# A nanobody against the loop and helix surface of an mRNA interferase

The surface this nanobody covers on its target, a bacterial mRNA interferase, has three parts: a helix lined with acidic side chains, a loop that exposes isoleucine, tyrosine and proline, and a short stretch of strand.

Target sequence: MGVVAKRFDVFLVNLDPTIGSEIQKTRPCVIVSPDEMNRYISTVIIAPMTTRGRIYPTRVICQFQGKDGQIVIDQIRTVDKSRLVKKIGQISQEEQREVLDILAEMFAE

Starting nanobody: QVQLQESGGGLVQPGGSLRLSCAASGFTFSDNIMYWVRQAPEKGLEWVSTISRSGSSTYYKDSVKGRFTVSRDNAKNTLYLQMNSLKPEDAAQYYCAKKHKHRFRYFGPLDATLYRGQGTQVTVSS

Folding the sequences together gives this model.
């Protein structure tokens, strides 16, 4: 374990169920839960990133490691921190703002 | 009232160049992420490019990277798309676009997500 997860970090995350020696699918995900939660709770909330799929209002156009893609806010989920394989970066300040705007609007009355 | 007016389309040969412009009014242009999208006949709307509010970050569909350049002039409320090395598959109606103000009142796929202008036609033929 020893991985420190901070909001807006991008991690490779193992999203497959783990059964013995199963080959696991990993993909980039951004941490969207606040650091106050990340520090104390054994899980984090993530939004997956993809280079494919339709554009919806809940998806943020982003660039990561030279590739353009989308942060998929409509598919946020909670994962155990043991699923966090490796930190591979952080999304840009403008991308962070857009993620927060979508989350705020999604959960407002 | 939001208005987006595209111009600069036309007929070019493969390998040619065009520069599209989009004049924006009726909203605070500099507060909006802007998009270029396109539609070929009998096809769905396709995302082409996105530019951040300041213009400092630009994003492109893979098939146009290195050939197209999006830019904006916030003092003139104008969005641009420089298209170089044009290919027949780039032929389409091109639209300048912004997100609808209310994400969940207008929720849906790309053509329901973006407010777009009337478009400008780009034709590529030998």
């Amino acid at each position: 374990m020893g991985v420190v997860a901070k909001r807006f970090d991008v991690f490779l995350v193992n999203l497959d169920p783990t059964i013995g020696s199963e080959i696991q699918k990993t993909r980039p995900c951004v941490i969207v839960s606040p650091d106050e939660m990340n520090r104390y709770i054994s899980t984090v909330i993530i939004a997956p990133m993809t280079t494919r799929g339709r554009i919806y209002p809940t998806r943020v156009i982003c660039q990561f490691q030279g590739k353009d893609g989308q942060i998929v806010i409509d598919q946020i989920r909670t994962v155990d921190k043991s699923r966090l394989v490796k930190k591979i970066g952080q999304i840009s300040q403008e991308e962070q703002r857009e993620v927060l705007d979508i989350l705020a609007e999604m959960f407002a009355e | 009232q939001v208005q987006l007016q595209e111009s600069g389309g036309g007929l070019v040969q493969p390998g040619g160049s065009l520069r599209l412009s989009c004049a924006a009014s009726g909203f605070t242009f500099s507060d909006n992420i802007m998009y270029w999208v396109r539609q070929a006949p009998e096809k769905g709307l396709e995302w082409v490019s996105t530019i951040s509010r300041s213009g400092s970050s630009t994003y492109y569909k893979d098939s146009v990277k290195g050939r197209f350049t999006v830019s904006r002039d916030n003092a003139k409320n104008t969005l641009y798309l420089q298209m170089n090395s044009l290919k027949p598959e780039d032929a389409a109606q091109y639209y300048c676009a912004k997100k609808h103000k209310h994400r969940f009142r207008y929720f849906g796929p790309l053509d329901a997500t973006l407010y777009r202008g009337q478009g400008t036609q780009v034709t590529v033929s030998s």

Residues are numbered sequentially along each chain, not by an antibody scheme. The structures and the effects of each substitution are computed predictions, not measurements.

At the start, the binder's CDR1 and CDR2 meet the target helix around E94 and E98. Binder W47, T50 and Y59 gather around I61 on the target strand. CDR3 lies along the target loop from R54 to T58 and reaches the helix as far as E105 and M106. Each new design is made from the best design so far and compared with it.

## CDR1 and CDR2 on the helix and strand

With I33W, predicted affinity improves over the starting design. In CDR1, the isoleucine touches only target E98, whereas the tryptophan spreads across E94, E95 and E98. Binder S52 and R53 also gain contacts with target E94. The broad indole probably helps by covering the aliphatic stems of these glutamates. W33 is carried forward.

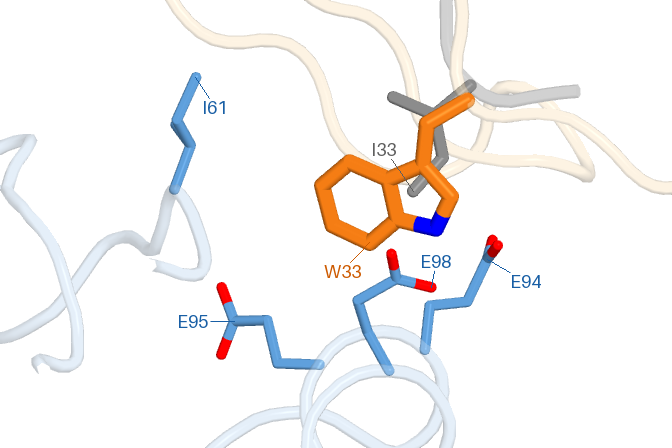
I33W beside target I61, E94, E95 and E98, with the old side chain in gray, the new one in orange and target residues in blue. Here and below, any dashes link polar atoms that lie close in one sampled model; the text follows the consensus of the predictions, so the two can differ.

Introducing S52N/Y59L decreases predicted affinity. In CDR2, N52 still touches target E94 but lacks the serine's hydrogen bond. L59 stays against target I61, C62 and Q63, yet gives up the tyrosine's contact with D68 and its hydrogen bond to E95. The bonds from binder S56 to target E94 and from binder Y60 to target D68 also go. The thinner polar network is a likely cause, though either substitution could be responsible, and neither is kept.

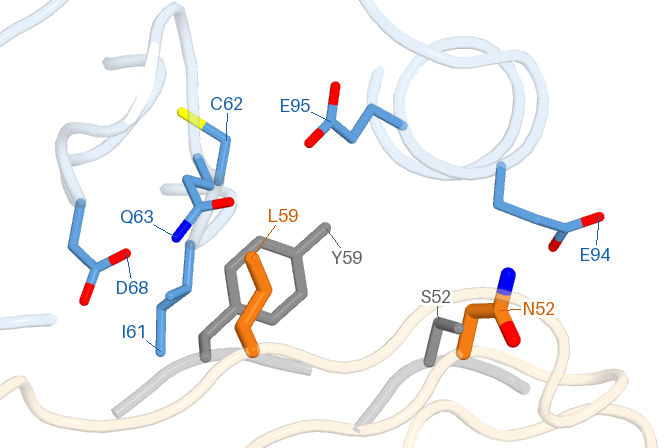
S52N/Y59L with target I61, C62, Q63, D68, E94 and E95.

## CDR3 along the target loop

T113S is predicted to outperform the best design so far by a wide margin. This CDR3 residue loses only a methyl group and rests against target P57 both before and after. Elsewhere, binder W33 gains a hydrogen bond to target E98 and binder R103 gains one to the backbone of P57, while binder L110 loses its backbone bond to target I55. The smaller side chain may let CDR3 settle differently, but the local contact alone does not explain so large a gain. S113 joins W33.

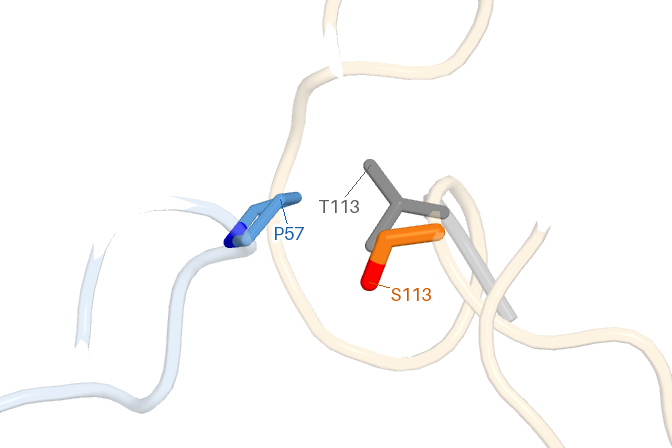
T113S next to target P57.

The binder with F107S is a much weaker predicted hit than the best design so far. The CDR3 phenylalanine lies across target Y56, P57 and T58, while serine makes no lasting contact. Binder K99 picks up contacts with P57, but W33 and R103 lose their polar links to target E98, and R103 loses its bond to the P57 backbone. The ring appears both to cover the loop and to help position its neighbors. F107 stays.

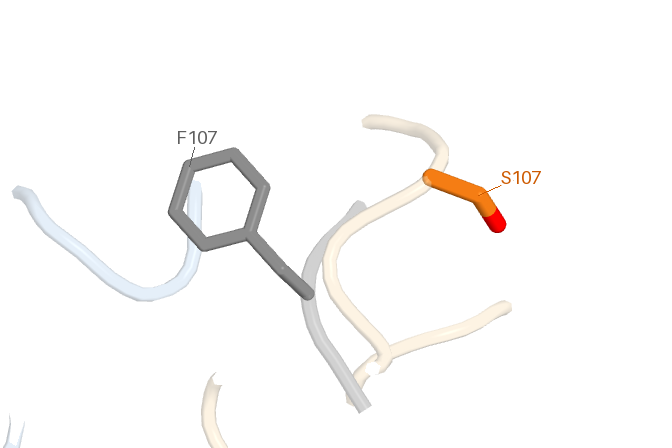
F107S, with the old binder laid onto the new pose and no target residue close enough to draw.

## Contacts spanning the helix and loop

Following R53D/S54R, the modelled complex shows greatly impaired binding. In CDR2, R53 forms salt bridges with target E98 and D101, despite sitting near the positive R97. Aspartate pairs with R97 instead, but forfeits those bridges and brings its own charge close to target E94. At binder position 54, serine's hydrogen bonds to E94 give way to a glancing arginine contact, although binder S57 gains a bond to that glutamate. Satisfying R97 at the expense of the acidic residues looks a poor trade, and the pair is dropped.

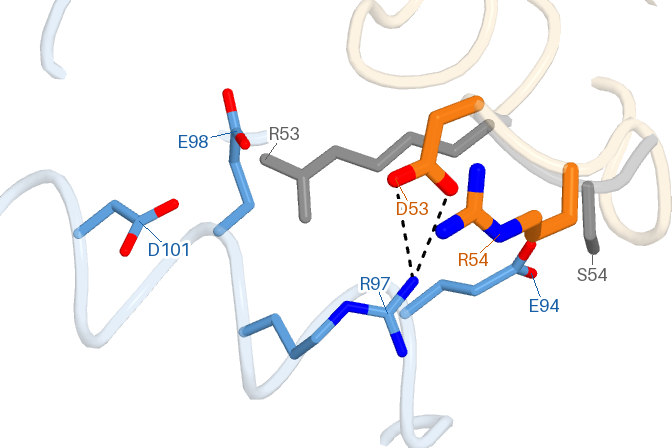
R53D/S54R with target E94, R97, E98 and D101.

With S56A/F107M, predicted affinity falls far below that of the best design so far. Alanine removes a CDR2 hydroxyl that bonds to target E94. In CDR3, methionine still reaches target P57 and T58 but misses Y56. Hydrogen bonds from binder W33, R53 and R103 are lost too. This fits a preference for a ring at position 107, though the alanine may share the cost. Neither is retained.

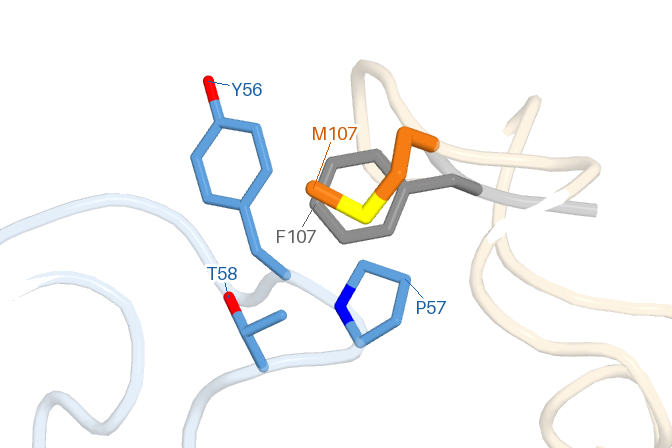
F107M against target Y56, P57 and T58.

Introducing R103S sharply decreases predicted affinity. This CDR3 arginine ties the target's loop to its helix, bonding to the backbone of P57, lying against I102 and forming salt bridges with E98 and E105. Serine still touches P57 and hydrogen-bonds to E105, but has neither the reach nor the charge for the rest. Binder F104, P109 and L110 gain loop contacts, while W33 loses its bond to target E98. Since this substitution comes alone, it shows that R103 matters in the model, and the arginine stays.

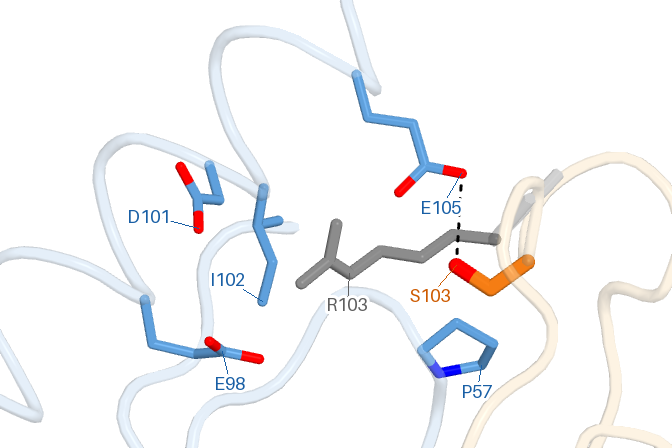
R103S with target P57, E98, D101, I102 and E105.

W33H/S54Y is predicted to fall well short of the best design so far. The smaller histidine only grazes target E98, giving up the indole's coverage of the helix. Tyrosine at binder position 54 finds no stable partner where serine bonded to target E94. Binder T50 also loses target I61, and R53 loses its backbone bond to E94. Both substitutions plausibly loosen the same end of the helix, and both are discarded.

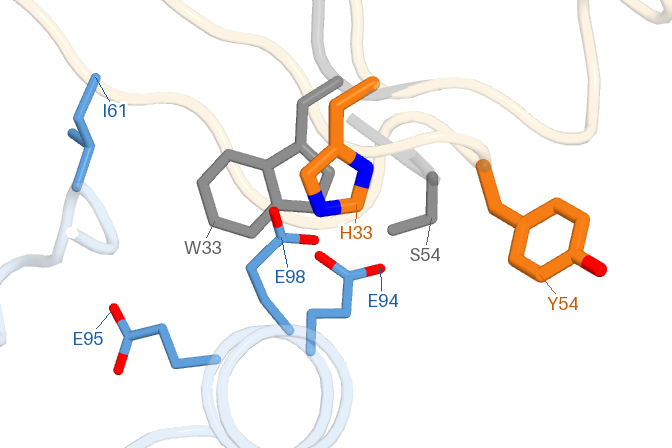
W33H/S54Y with target I61, E94, E95 and E98.

The binder with K101H/R103Y is a much weaker hit in the prediction. In CDR3, position 101 is at the edge of target E105 with either side chain. Y103 lies against target P57 and E105 but lacks the arginine's salt bridges and hydrogen bonds. Binder K99 gains contacts with P57, while W47 loses target I61 and W33 its bond to E98. Given R103S, the missing arginine is the likelier cause, though K101H is not tested alone. The best design so far is unchanged.

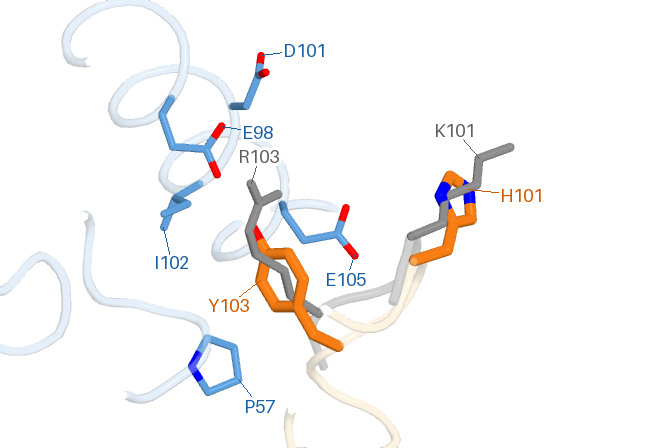
K101H/R103Y with target P57, E98, D101, I102 and E105.

Following K99A/R103K, predicted binding is severely impaired. Beforehand, binder K99 only skims target P57 and R59, while R103 spans loop and helix. The variant cannot be placed reliably on the target, so there are no new contacts to interpret. Lysine keeps the charge but may be unable to replace the guanidinium's hydrogen bonding, or K99 may help shape CDR3. Neither substitution is carried forward.

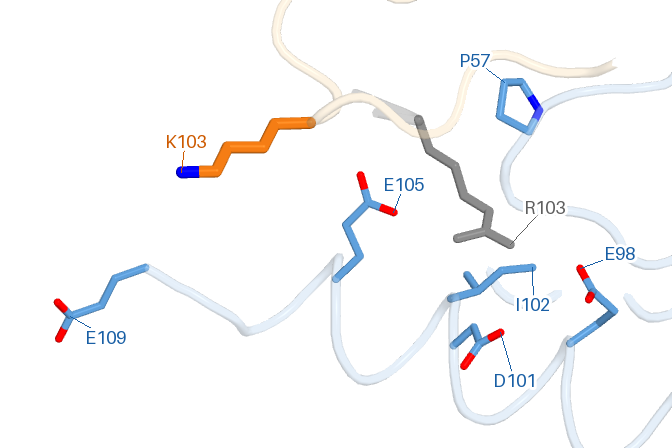
R103K, with the variant laid onto the earlier design's pose, near target P57, E98, D101, I102, E105 and E109.

With W33D/R53Q, expected affinity is lower than that of the best design so far. D33 forms a salt bridge with target R97, but replaces the indole with a negative charge beside target E98. Q53 loses the arginine's bridges to target E98 and D101 and only brushes R97. Nearby contacts reshuffle, with binder S57 gaining a bond to target E94 and T50 leaving target I61. Again, pairing with R97 does not seem to repay the losses on the acidic residues. The pair is dropped.

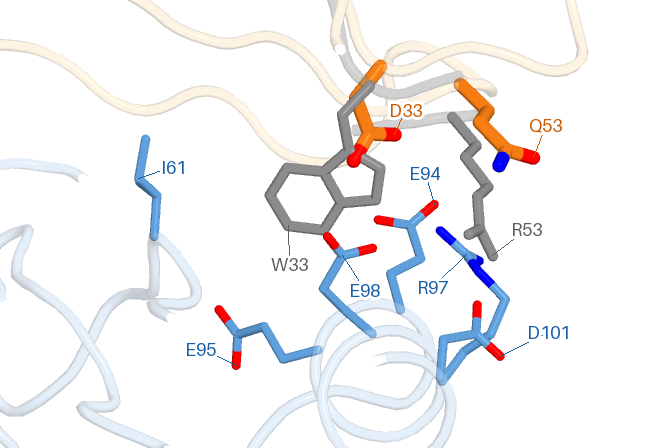
W33D/R53Q with target I61, E94, E95, R97, E98 and D101.

## Around the binder's aromatic side chains

Introducing G108W greatly decreases predicted affinity. This CDR3 glycine sits at the fringe of target I55, Y56 and P57, and with tryptophan there the model finds no dependable arrangement of the complex. The indole may not fit, or CDR3 may need a backbone conformation that glycine allows; the contacts cannot settle this. G108 stays.

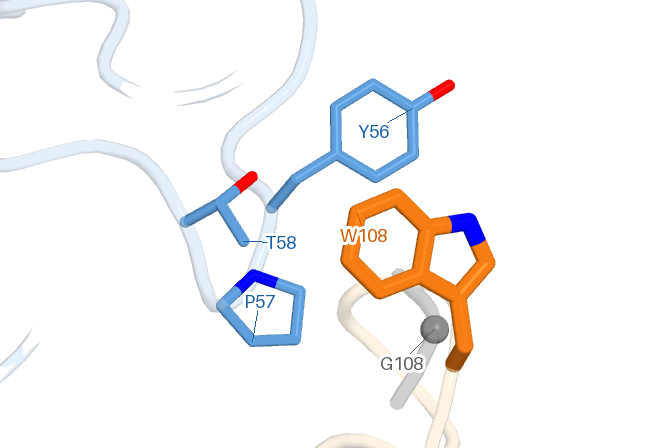
G108W near target Y56, P57 and T58.

F104W/Y106D is predicted to underperform the best design so far by a large margin. In CDR3, W104 keeps the phenylalanine's contacts with target T58, E105 and M106 and adds a hydrogen bond to the E105 backbone. Binder D106 loses the tyrosine's faint contact with target P57. Binder L110 regains its backbone bond to target I55, but R103 comes away from P57 and W33 loses its bond to E98. Added bulk or added charge could be displacing CDR3, and neither substitution is kept.

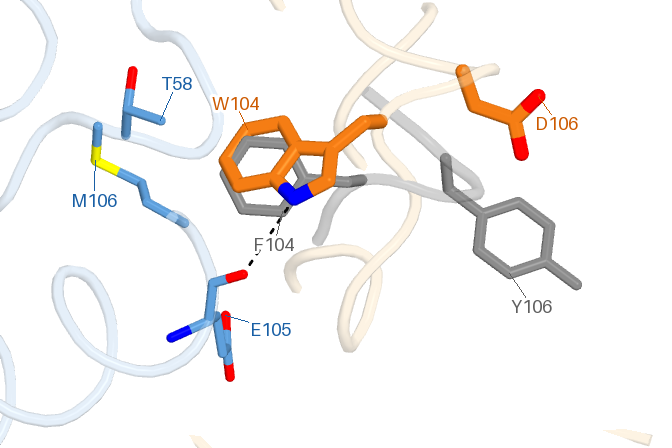
F104W/Y106D with target T58, E105 and M106.

The binder with W33Y/S113T is a far weaker predicted hit. Y33 touches target I61 and E98, but loses E94, E95 and the hydrogen bond to E98. Binder S52 and R53 also lose contacts with E94. T113 rests on target P57 as serine does. Restoring threonine undoes a substitution that gave a large gain by itself, so the drop cannot be assigned to tyrosine alone. W33 and S113 remain.

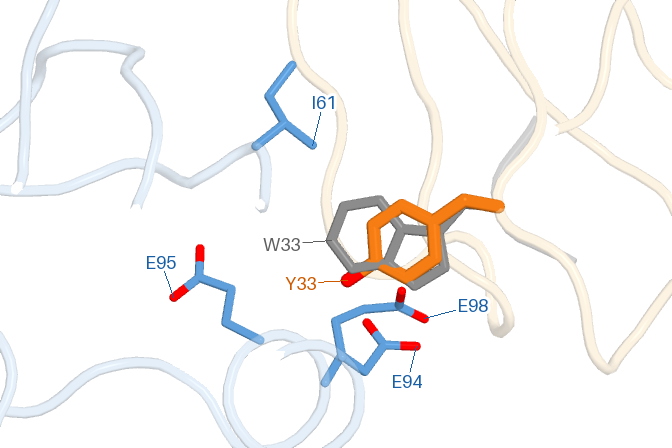
W33Y with target I61, E94, E95 and E98.

## The rim near target S92

Following S57D/K101E, the modelled complex shows improved binding. In CDR2, aspartate turns a marginal contact with target S92 into a hydrogen bond, although it lies near the like-charged target E95. In CDR3, E101 only grazes target E105, as lysine did. The new bond is the visible candidate for the gain, but the two substitutions are not separated. Evidently an acidic surface can tolerate added negative charge at the binder's rim. Both are carried forward.

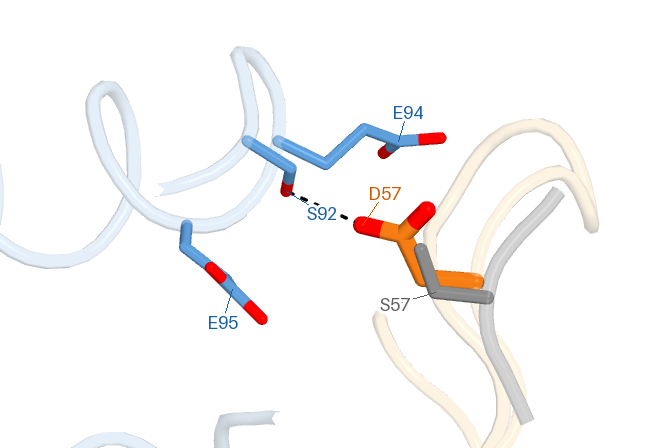
S57D with target S92, E94 and E95.

With D57R, predicted affinity drops far below that of the best design so far. Arginine touches target S92 without the hydrogen bond, while binder K99 gains a bond to the backbone of target R59. Charge alone would favor arginine near target E95, so the specific bond or the fit of a short side chain probably matters more here. D57 stays.

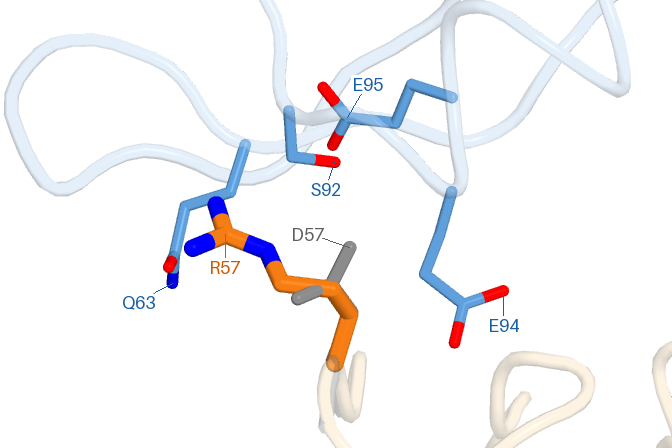
D57R with target Q63, S92, E94 and E95.

## The whole interface

The best design overall carries I33W/S57D/K101E/T113S. It is predicted to bind far better than the starting nanobody, and its interface is modelled with confidence.

Final sequence: QVQLQESGGGLVQPGGSLRLSCAASGFTFSDNWMYWVRQAPEKGLEWVSTISRSGSDTYYKDSVKGRFTVSRDNAKNTLYLQMNSLKPEDAAQYYCAKKHEHRFRYFGPLDASLYRGQGTQVTVSS

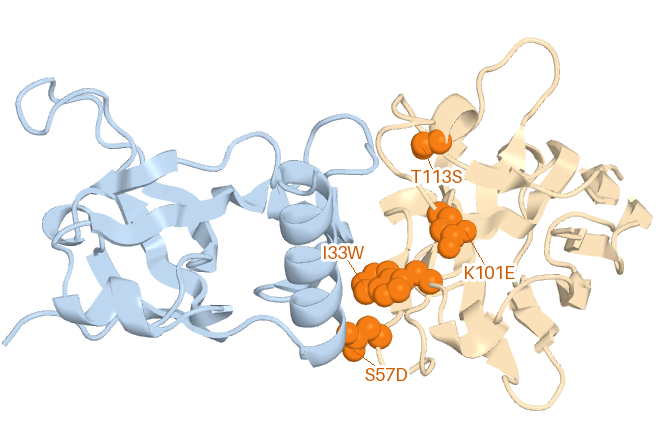
The final complex, with the target in pale blue, the binder in pale orange and the side chains that differ from the start as orange spheres.

On the target helix, the predictions favor a broad tryptophan at binder position 33 over E94, E95 and E98, and an arginine at 103 linking target E98 and E105 to the loop at P57. They also favor keeping binder R53 toward target E98 and D101, small hydroxyl side chains at 52, 54 and 56 around target E94, and Y59 on the strand, though that evidence comes from paired substitutions. At the rim, aspartate at binder position 57 suits target S92 much better than arginine does.

Along the target loop, the favored binder has phenylalanine at 107, glycine at 108 and serine rather than threonine at 113, with F104 and Y106 left in place. The predictions argue against stripping aromatic coverage, adding bulk at 108, trading contacts with the acidic residues for a bridge to target R97, and adding positive charge merely because the helix is acidic.